The target is the bacterial S23 ribosomal protein.

Target sequence: MSTIKFHQDLKVYQKSFEVAQQIYELSKAFPKEELYSLADQIRRSSRSVTANVSEAWGKRRHEKSFIARLTDSEGEARETQTWNQFAYACNYSMKSNLTICIISIIK

Starting minibinder sequence: RSAKEFARENVEELRESGLISDETQREARRAIDAAADDDDDDDDVLFVLRVLIRAARAREERRRRR

Modelled complex:
Amino acid sequence: MSTIKFHQDLKVYQKSFEVAQQIYELSKAFPKEELYSLADQIRRSSRSVTANVSEAWGKRRHEKSFIARLTDSEGEARETQTWNQFAYACNYSMKSNLTICIISIIK
Amino acid sequence: RSAKEFARENVEELRESGLISDETQREARRAIDAAADDDDDDDDVLFVLRVLIRAARAREERRRRR
């Protein structure tokens, strides 16, 4: 029925976008001292996951190019996990396992 | 829905949209089936990305051996 016409139609795009939005909302509770440090970093990296999926869509003519760009998304997702671990270690509003917490909030 | 179910849906969507080949889909499905259900290091998105990247690497390795 529905066909993929734009990068926004991809499930991985939609999910990564939702996760980035949740990270933005959770990071609002970070101390003001973190506004231009940890909060800025986790917001940037989580949004970059989605941005790189969008860029991979632009390279979709060649499967190898599409997948290669997704490597950049993977790197940003790993970086996001690292920032979340720091936020958890600092007793901010993030959970130690961001994946589970974010999935539960979205659902 | 579990991370495996989300990954299977993504792989199916990507194949139906022509973004990955049949071979990449088959390799990705094998990686999904083999993965432990309690792989706590990955979120749903990260798991999908890793599965696809692994599948593409496996395909490339086979081509180089020919």

Every structure and outcome reported here is computed rather than measured.

Does proline in place of the binder's Ser21 compromise predicted binding relative to the starting design, our first baseline? Yes, it does. In its loop, Ser21 makes a backbone hydrogen bond to the target's Glu63. Proline has no backbone NH to donate, which may explain the loss, though the variant has no reliable pose to inspect. The baseline stays.

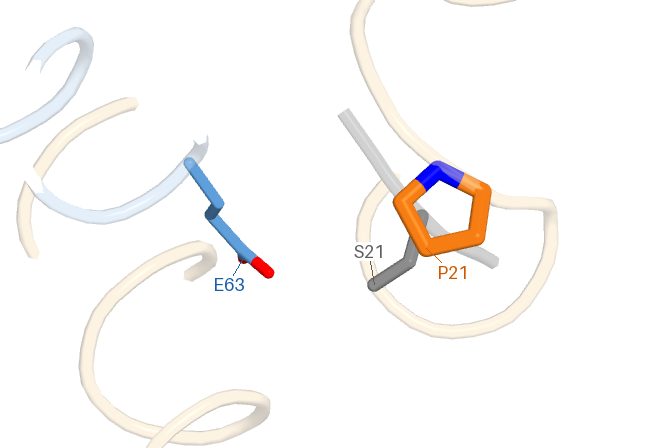
Proline in place of Ser21 near the target's Glu63, with the old side chain gray, the new one orange and the target residue blue. Here and below, any dashes link polar atoms that lie close in one sampled model; the discussion ignores those that don't recur across predictions.

How does arginine in place of Leu14 affect predicted binding? Negatively, so it is dropped. Leu14, in the binder's first helix, rests against the target's Phe66. The variant cannot be placed with confidence, but a charged side chain is probably a poor replacement at this hydrophobic contact.

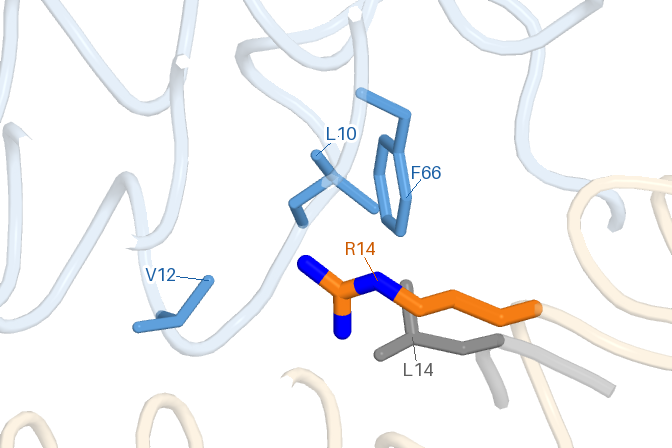
Arginine in place of Leu14, with the target's Leu10, Val12 and Phe66.

What is the expected outcome of glutamate in place of Leu19? Probably weaker binding, and leucine stays. This loop residue nestles against the target's Trp57, Arg60 and Phe66. Glutamate could in principle pair with the arginine, but no dependable pose emerges, and the two aromatic rings likely prefer a nonpolar neighbour.

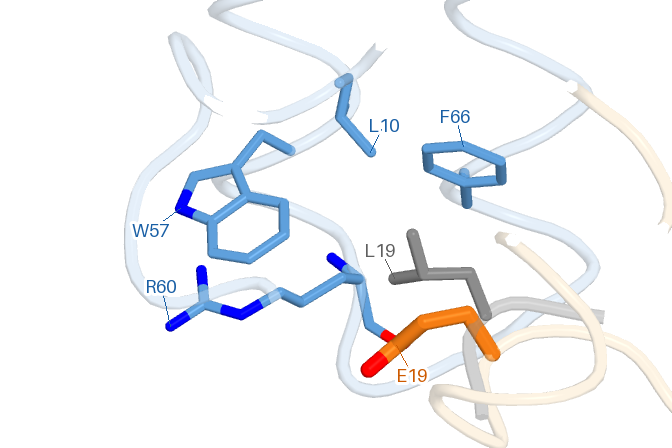
Glutamate in place of Leu19, laid onto the earlier pose, with the target's Trp57, Arg60 and Phe66.

Do glutamine in place of Glu13 and asparagine in place of Ser17 compromise predicted binding? No, they improve it, and both enter the baseline. In the first helix, Glu13 forms a salt bridge with the target's Lys11 and a hydrogen bond to its backbone. Gln13 gives up the salt bridge, keeps the hydrogen bond, adds another to the target's Asp9 backbone and touches its Leu10. Asn17 retains serine's contact with the target's Ile4 and also bonds to its backbone, while the binder's Asn10 settles against the target's Lys11 and Val12. Amides seem well suited to this accessible backbone, though neither substitution can be credited alone.

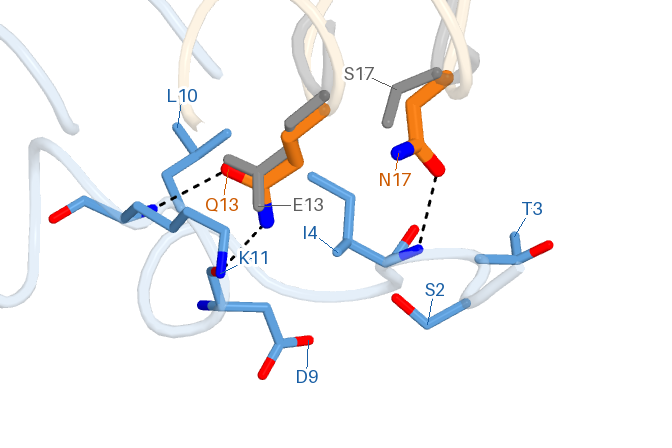
Glutamine in place of Glu13 and asparagine in place of Ser17, with the target's Ile4, Asp9, Leu10 and Lys11.

What impact does lysine in place of Leu49 have on predicted binding? A strongly negative one, so the baseline holds. From the third helix, Leu49 lies against the target's Leu70, Ser73 and Glu74. There is no trustworthy pose for the variant, but burying a charge plausibly costs more than the nearby glutamate can repay.

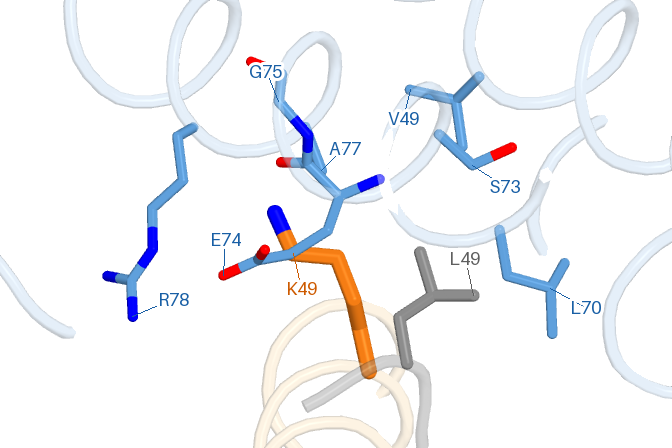
Lysine in place of Leu49, laid onto the earlier pose, with the target's Leu70, Ser73 and Glu74.

What should we expect from aspartate in place of Glu9 together with arginine in place of Leu49? Much weaker predicted binding, and neither is kept. Glu9, in the first helix, leans on the target's Lys11, and Leu49 again trades its hydrophobic side chain for a charge. The new contacts are too uncertain to read. The lysine result makes position 49 a suspect, but aspartate may contribute.

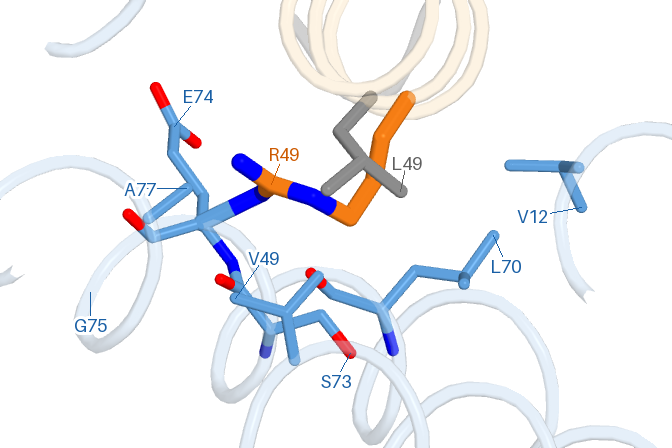
Arginine in place of Leu49, with the target's Leu70, Ser73 and Glu74.

Does leucine in place of Ile53 weaken predicted binding relative to the baseline? Yes, so isoleucine remains. Both side chains reach from the third helix to the target's Thr71 and Glu74, so the local contacts do not explain the loss. Elsewhere, the binder's Arg63 comes close to the target's Lys64, a possible source of repulsion.

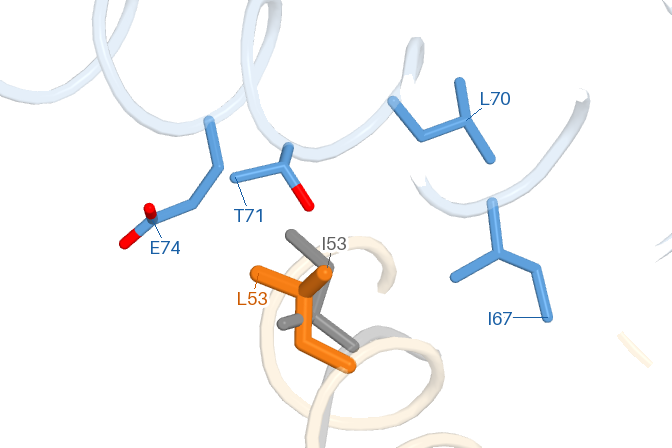
Leucine in place of Ile53, with the target's Ile67, Leu70, Thr71 and Glu74.

How would you describe the effect of phenylalanine in place of Leu19 on modelled binding? Negative, most likely, and it is set aside. The ring keeps leucine's contacts with the target's Trp57, Arg60 and Phe66 and also reaches its Leu10. Added contact does not account for a loss, though this loop site may fit leucine's shape better.

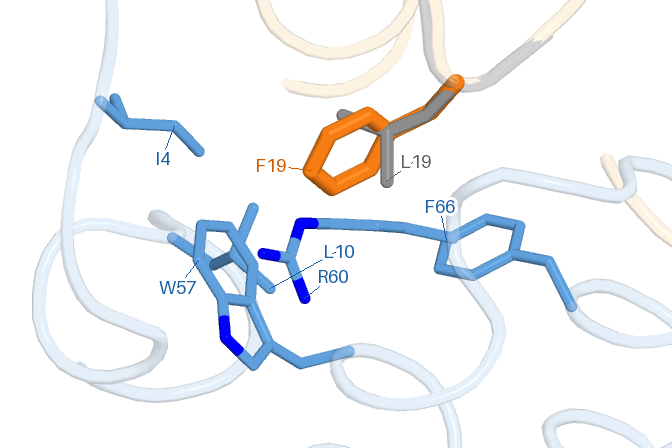
Phenylalanine in place of Leu19, with the target's Leu10, Trp57, Arg60 and Phe66.

What is the expected result of arginine in place of Ser21? Probably unchanged binding, so serine stays. In the current baseline, Ser21 hydrogen-bonds to the target's Glu63 through both backbone and side chain. Arginine keeps the backbone bond and lies alongside the glutamate, suggesting that the backbone matters more here than the hydroxyl.

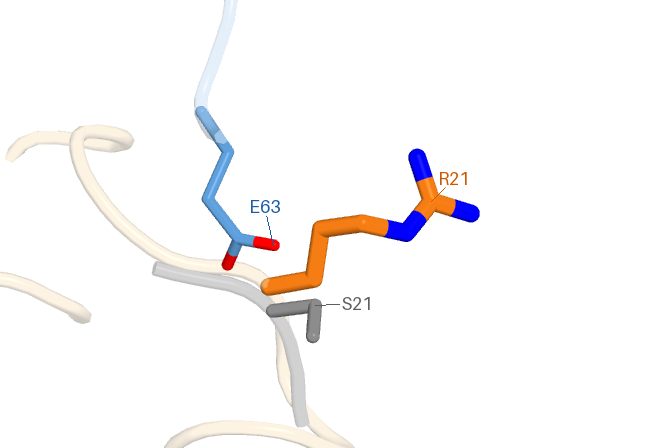
Arginine in place of Ser21, with the target's Glu63.

Do proline in place of Ser21 and lysine in place of Arg59 compromise predicted binding? Yes, and both are discarded. In the third helix, Lys59 preserves arginine's salt bridge to the target's Glu63. Pro21 touches that glutamate but loses serine's hydrogen bonds. Since proline alone also fared worse, it is the likelier cause, although lysine is never tested separately.

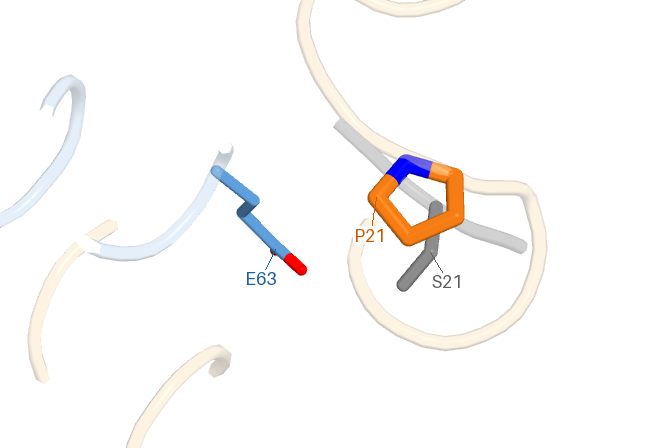
Proline in place of Ser21, with the target's Glu63.

What impact do tryptophan in place of Asn17 and lysine in place of Asp41 have on predicted binding? A negligible one, leaving the baseline as it is. Trp17 exchanges the hydrogen bond to the target's Ile4 for contact with its Lys5, Asp9, Leu10 and Trp57. In the loop before the third helix, Asp41 only grazes the target's Ile106, and Lys41 finds no consistent partner. Broader packing may offset the lost bond, but the two effects cannot be separated.

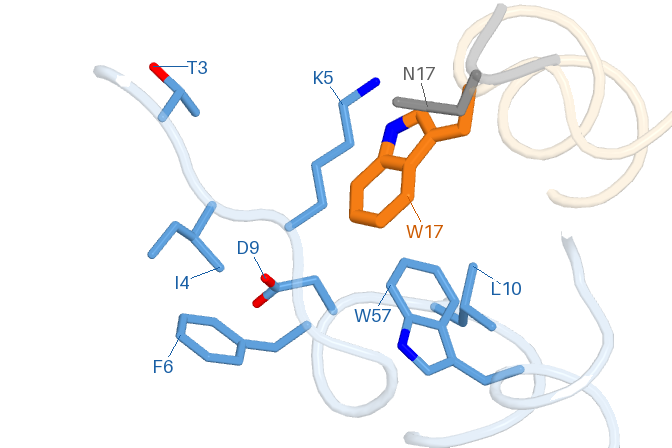
Tryptophan in place of Asn17, with the target's Ile4, Lys5, Asp9, Leu10 and Trp57.

What is the expected outcome of threonine in place of Asp43? Probably stronger binding, and it joins the baseline. Asp43, in that same loop, makes a backbone-to-backbone hydrogen bond with the target's Thr99. Threonine instead rests against the target's Ile100 and Ile103, and the binder's Asn17 gains contact with the target's Thr3. An uncharged, methyl-bearing side chain plausibly suits these isoleucines better than a carboxylate does.

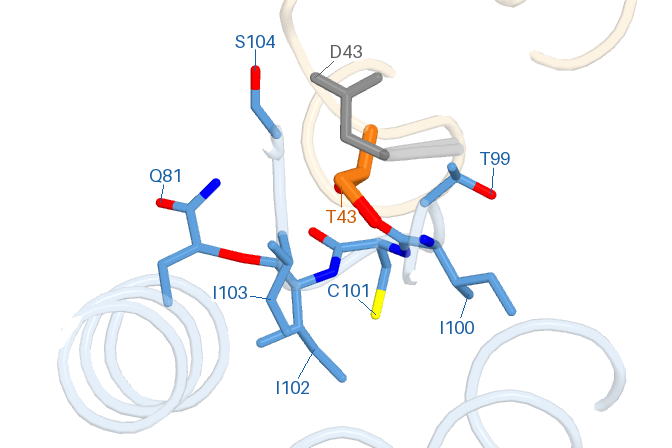
Threonine in place of Asp43, with the target's Thr99, Ile100 and Ile103.

Does leucine in place of Asp41 hurt predicted binding? Yes, so aspartate is retained. In this baseline Asp41 has no stable partner, whereas leucine touches the target's Lys107 and bonds with it backbone to backbone. Meanwhile, the binder's Asn17 loses the target's Thr3. These mixed changes offer no clear explanation.

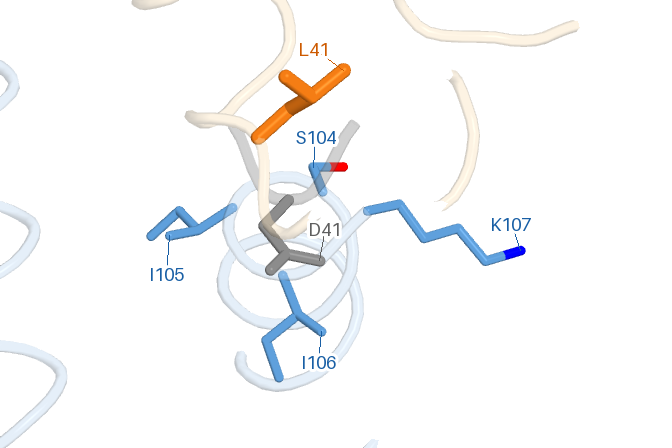
Leucine in place of Asp41, with the target's Ser104 through Lys107.

How do tyrosine in place of Thr24 and glutamate in place of Arg50 affect computed binding? Very negatively, and neither carries forward. Thr24, in the second helix, hydrogen-bonds to the target's Glu63, while tyrosine makes no lasting contact. In the third helix, Arg50 sits near the like-charged Arg78 of the target. Glu50 turns that into a salt bridge but now faces the target's negative Glu74. The lost bond, the new repulsion or both could be responsible.

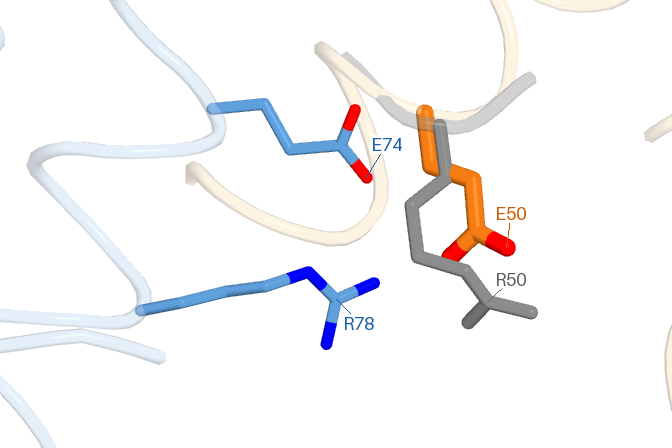
Glutamate in place of Arg50, with the target's Glu74 and Arg78.

What should we expect from glycine in place of Glu9 with glutamine in place of Leu19? A large drop in predicted binding, so the baseline stands. Glycine removes the side chain that meets the target's Lys11 and may loosen the first helix. Glutamine puts a polar group where leucine meets the target's Trp57 and Phe66. With no reliable pose, both explanations remain tentative.

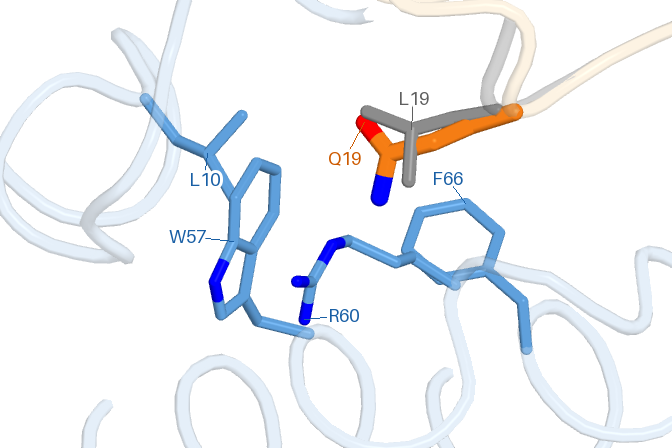
Glutamine in place of Leu19, with the target's Leu10, Trp57, Arg60 and Phe66.

Does isoleucine in place of Leu14 compromise predicted binding? No, it is an improvement and becomes part of the baseline. Either isomer touches the target's Phe66, and the gains appear elsewhere: the binder's Ile20, Thr43 and Leu52 pick up the target's Phe66, Ile105 and Leu70, respectively. Unlike arginine, isoleucine keeps the site hydrophobic, and its different branching may let the binder seat more snugly.

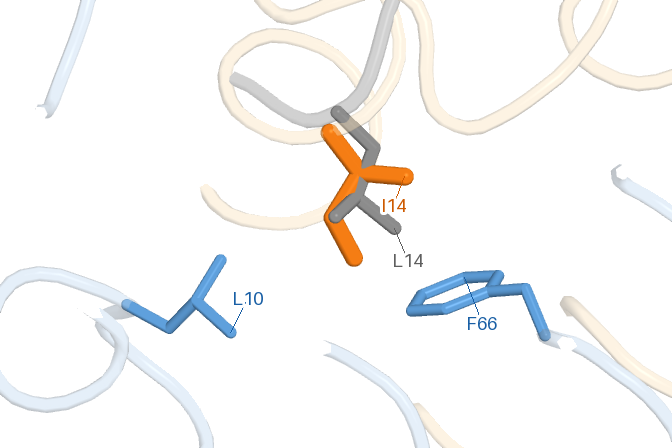
Isoleucine in place of Leu14, with the target's Leu10 and Phe66.

How would you describe the impact of aspartate in place of Thr43 on predicted binding? Negative, most likely, so threonine stays. Thr43 sits against the target's Ile105, while the restored aspartate only brushes its Gln81 and Ile106. This supports the idea that the loop benefits from some nonpolar surface at this position.

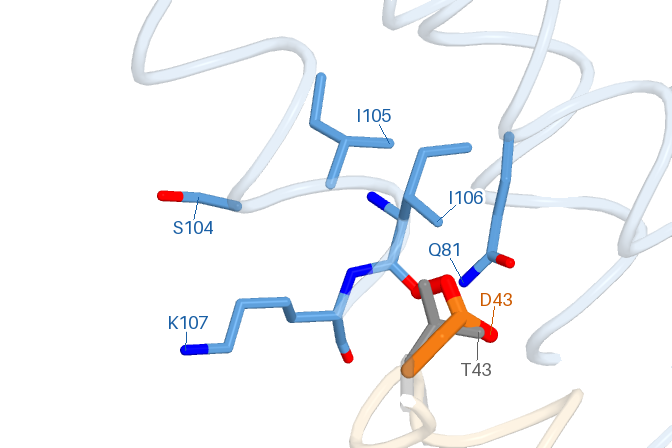
Aspartate in place of Thr43, with the target's Gln81, Ile105 and Ile106.

What is the expected result of leucine in place of Asp42? Probably much weaker binding, and it is rejected. Asp42 hardly reaches the target's Ser104, whereas leucine engages its Val19, Thr80 and Gln81. The binder's Asp41 gains a salt bridge to the target's Lys15, but Thr43 loses hold of the target's Ile105. The loop appears to shift, perhaps at a cost that outweighs its new contacts.

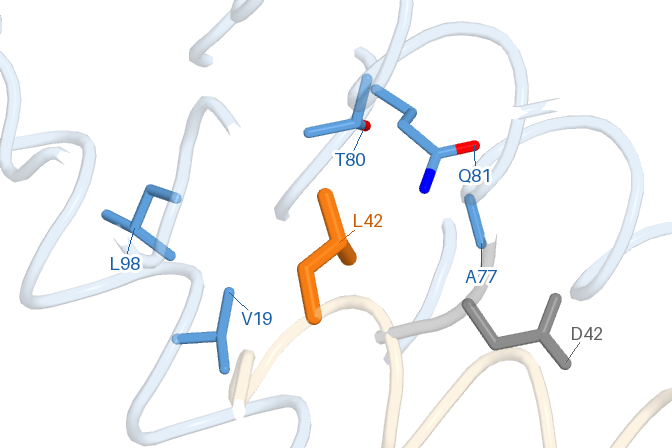
Leucine in place of Asp42, with the old binder laid onto the new pose beside the target's Val19, Thr80 and Gln81.

Does isoleucine in place of Leu46 compromise predicted binding? No, it roughly matches the baseline, which keeps its leucine. From the third helix, Leu46 touches the target's Arg78, and isoleucine extends this to its Ala77 and Gln81. The site seems to accept either hydrophobic shape.

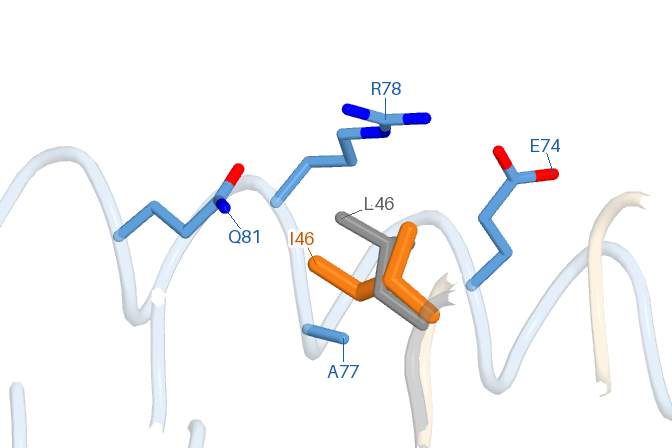
Isoleucine in place of Leu46, with the target's Ala77, Arg78 and Gln81.

The best design overall has glutamine in place of Glu13, isoleucine in place of Leu14, asparagine in place of Ser17 and threonine in place of Asp43. Its predicted binding is far better than that of the starting design, and its interface is modelled with confidence.

Final sequence: RSAKEFARENVEQIRENGLISDETQREARRAIDAAADDDDDDTDVLFVLRVLIRAARAREERRRRR

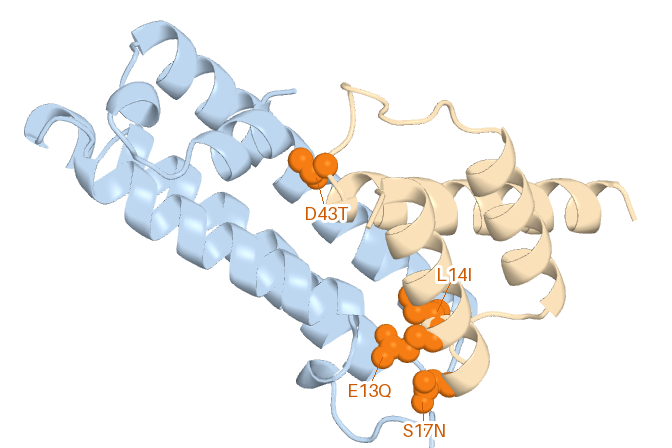
The whole final complex, with the target pale blue, the binder pale orange and the side chains that differ from the start as orange spheres.

So what does this target want from a binder? The predictions favor aliphatic side chains at two patches. The binder's Ile14, Leu19 and Ile20 gather around the target's Phe66, while its Leu49, Leu52 and Ile53 cover the target's Leu70. Shape matters as well as hydrophobicity: among the residues tried, isoleucine does best at 14 and 53, leucine does best at 19 and 49, and either serves at 46.

Around those patches, the predictions favor amides at binder positions 13 and 17, taken as a pair, to hydrogen-bond with the backbone near the target's N-terminus. They also favor keeping the target's Glu63 engaged by the binder's Thr24, a positive residue at 59 and the backbone at 21. At 43, threonine is preferred to aspartate beside the target's C-terminal isoleucines.

The substitutions to avoid are charges at 14, 19 or 49, phenylalanine at 19, proline at 21, and leucine at 41 or 42. Extra contacts alone are a poor guide, since several variants touch more of the target and are still predicted to bind no better, or worse.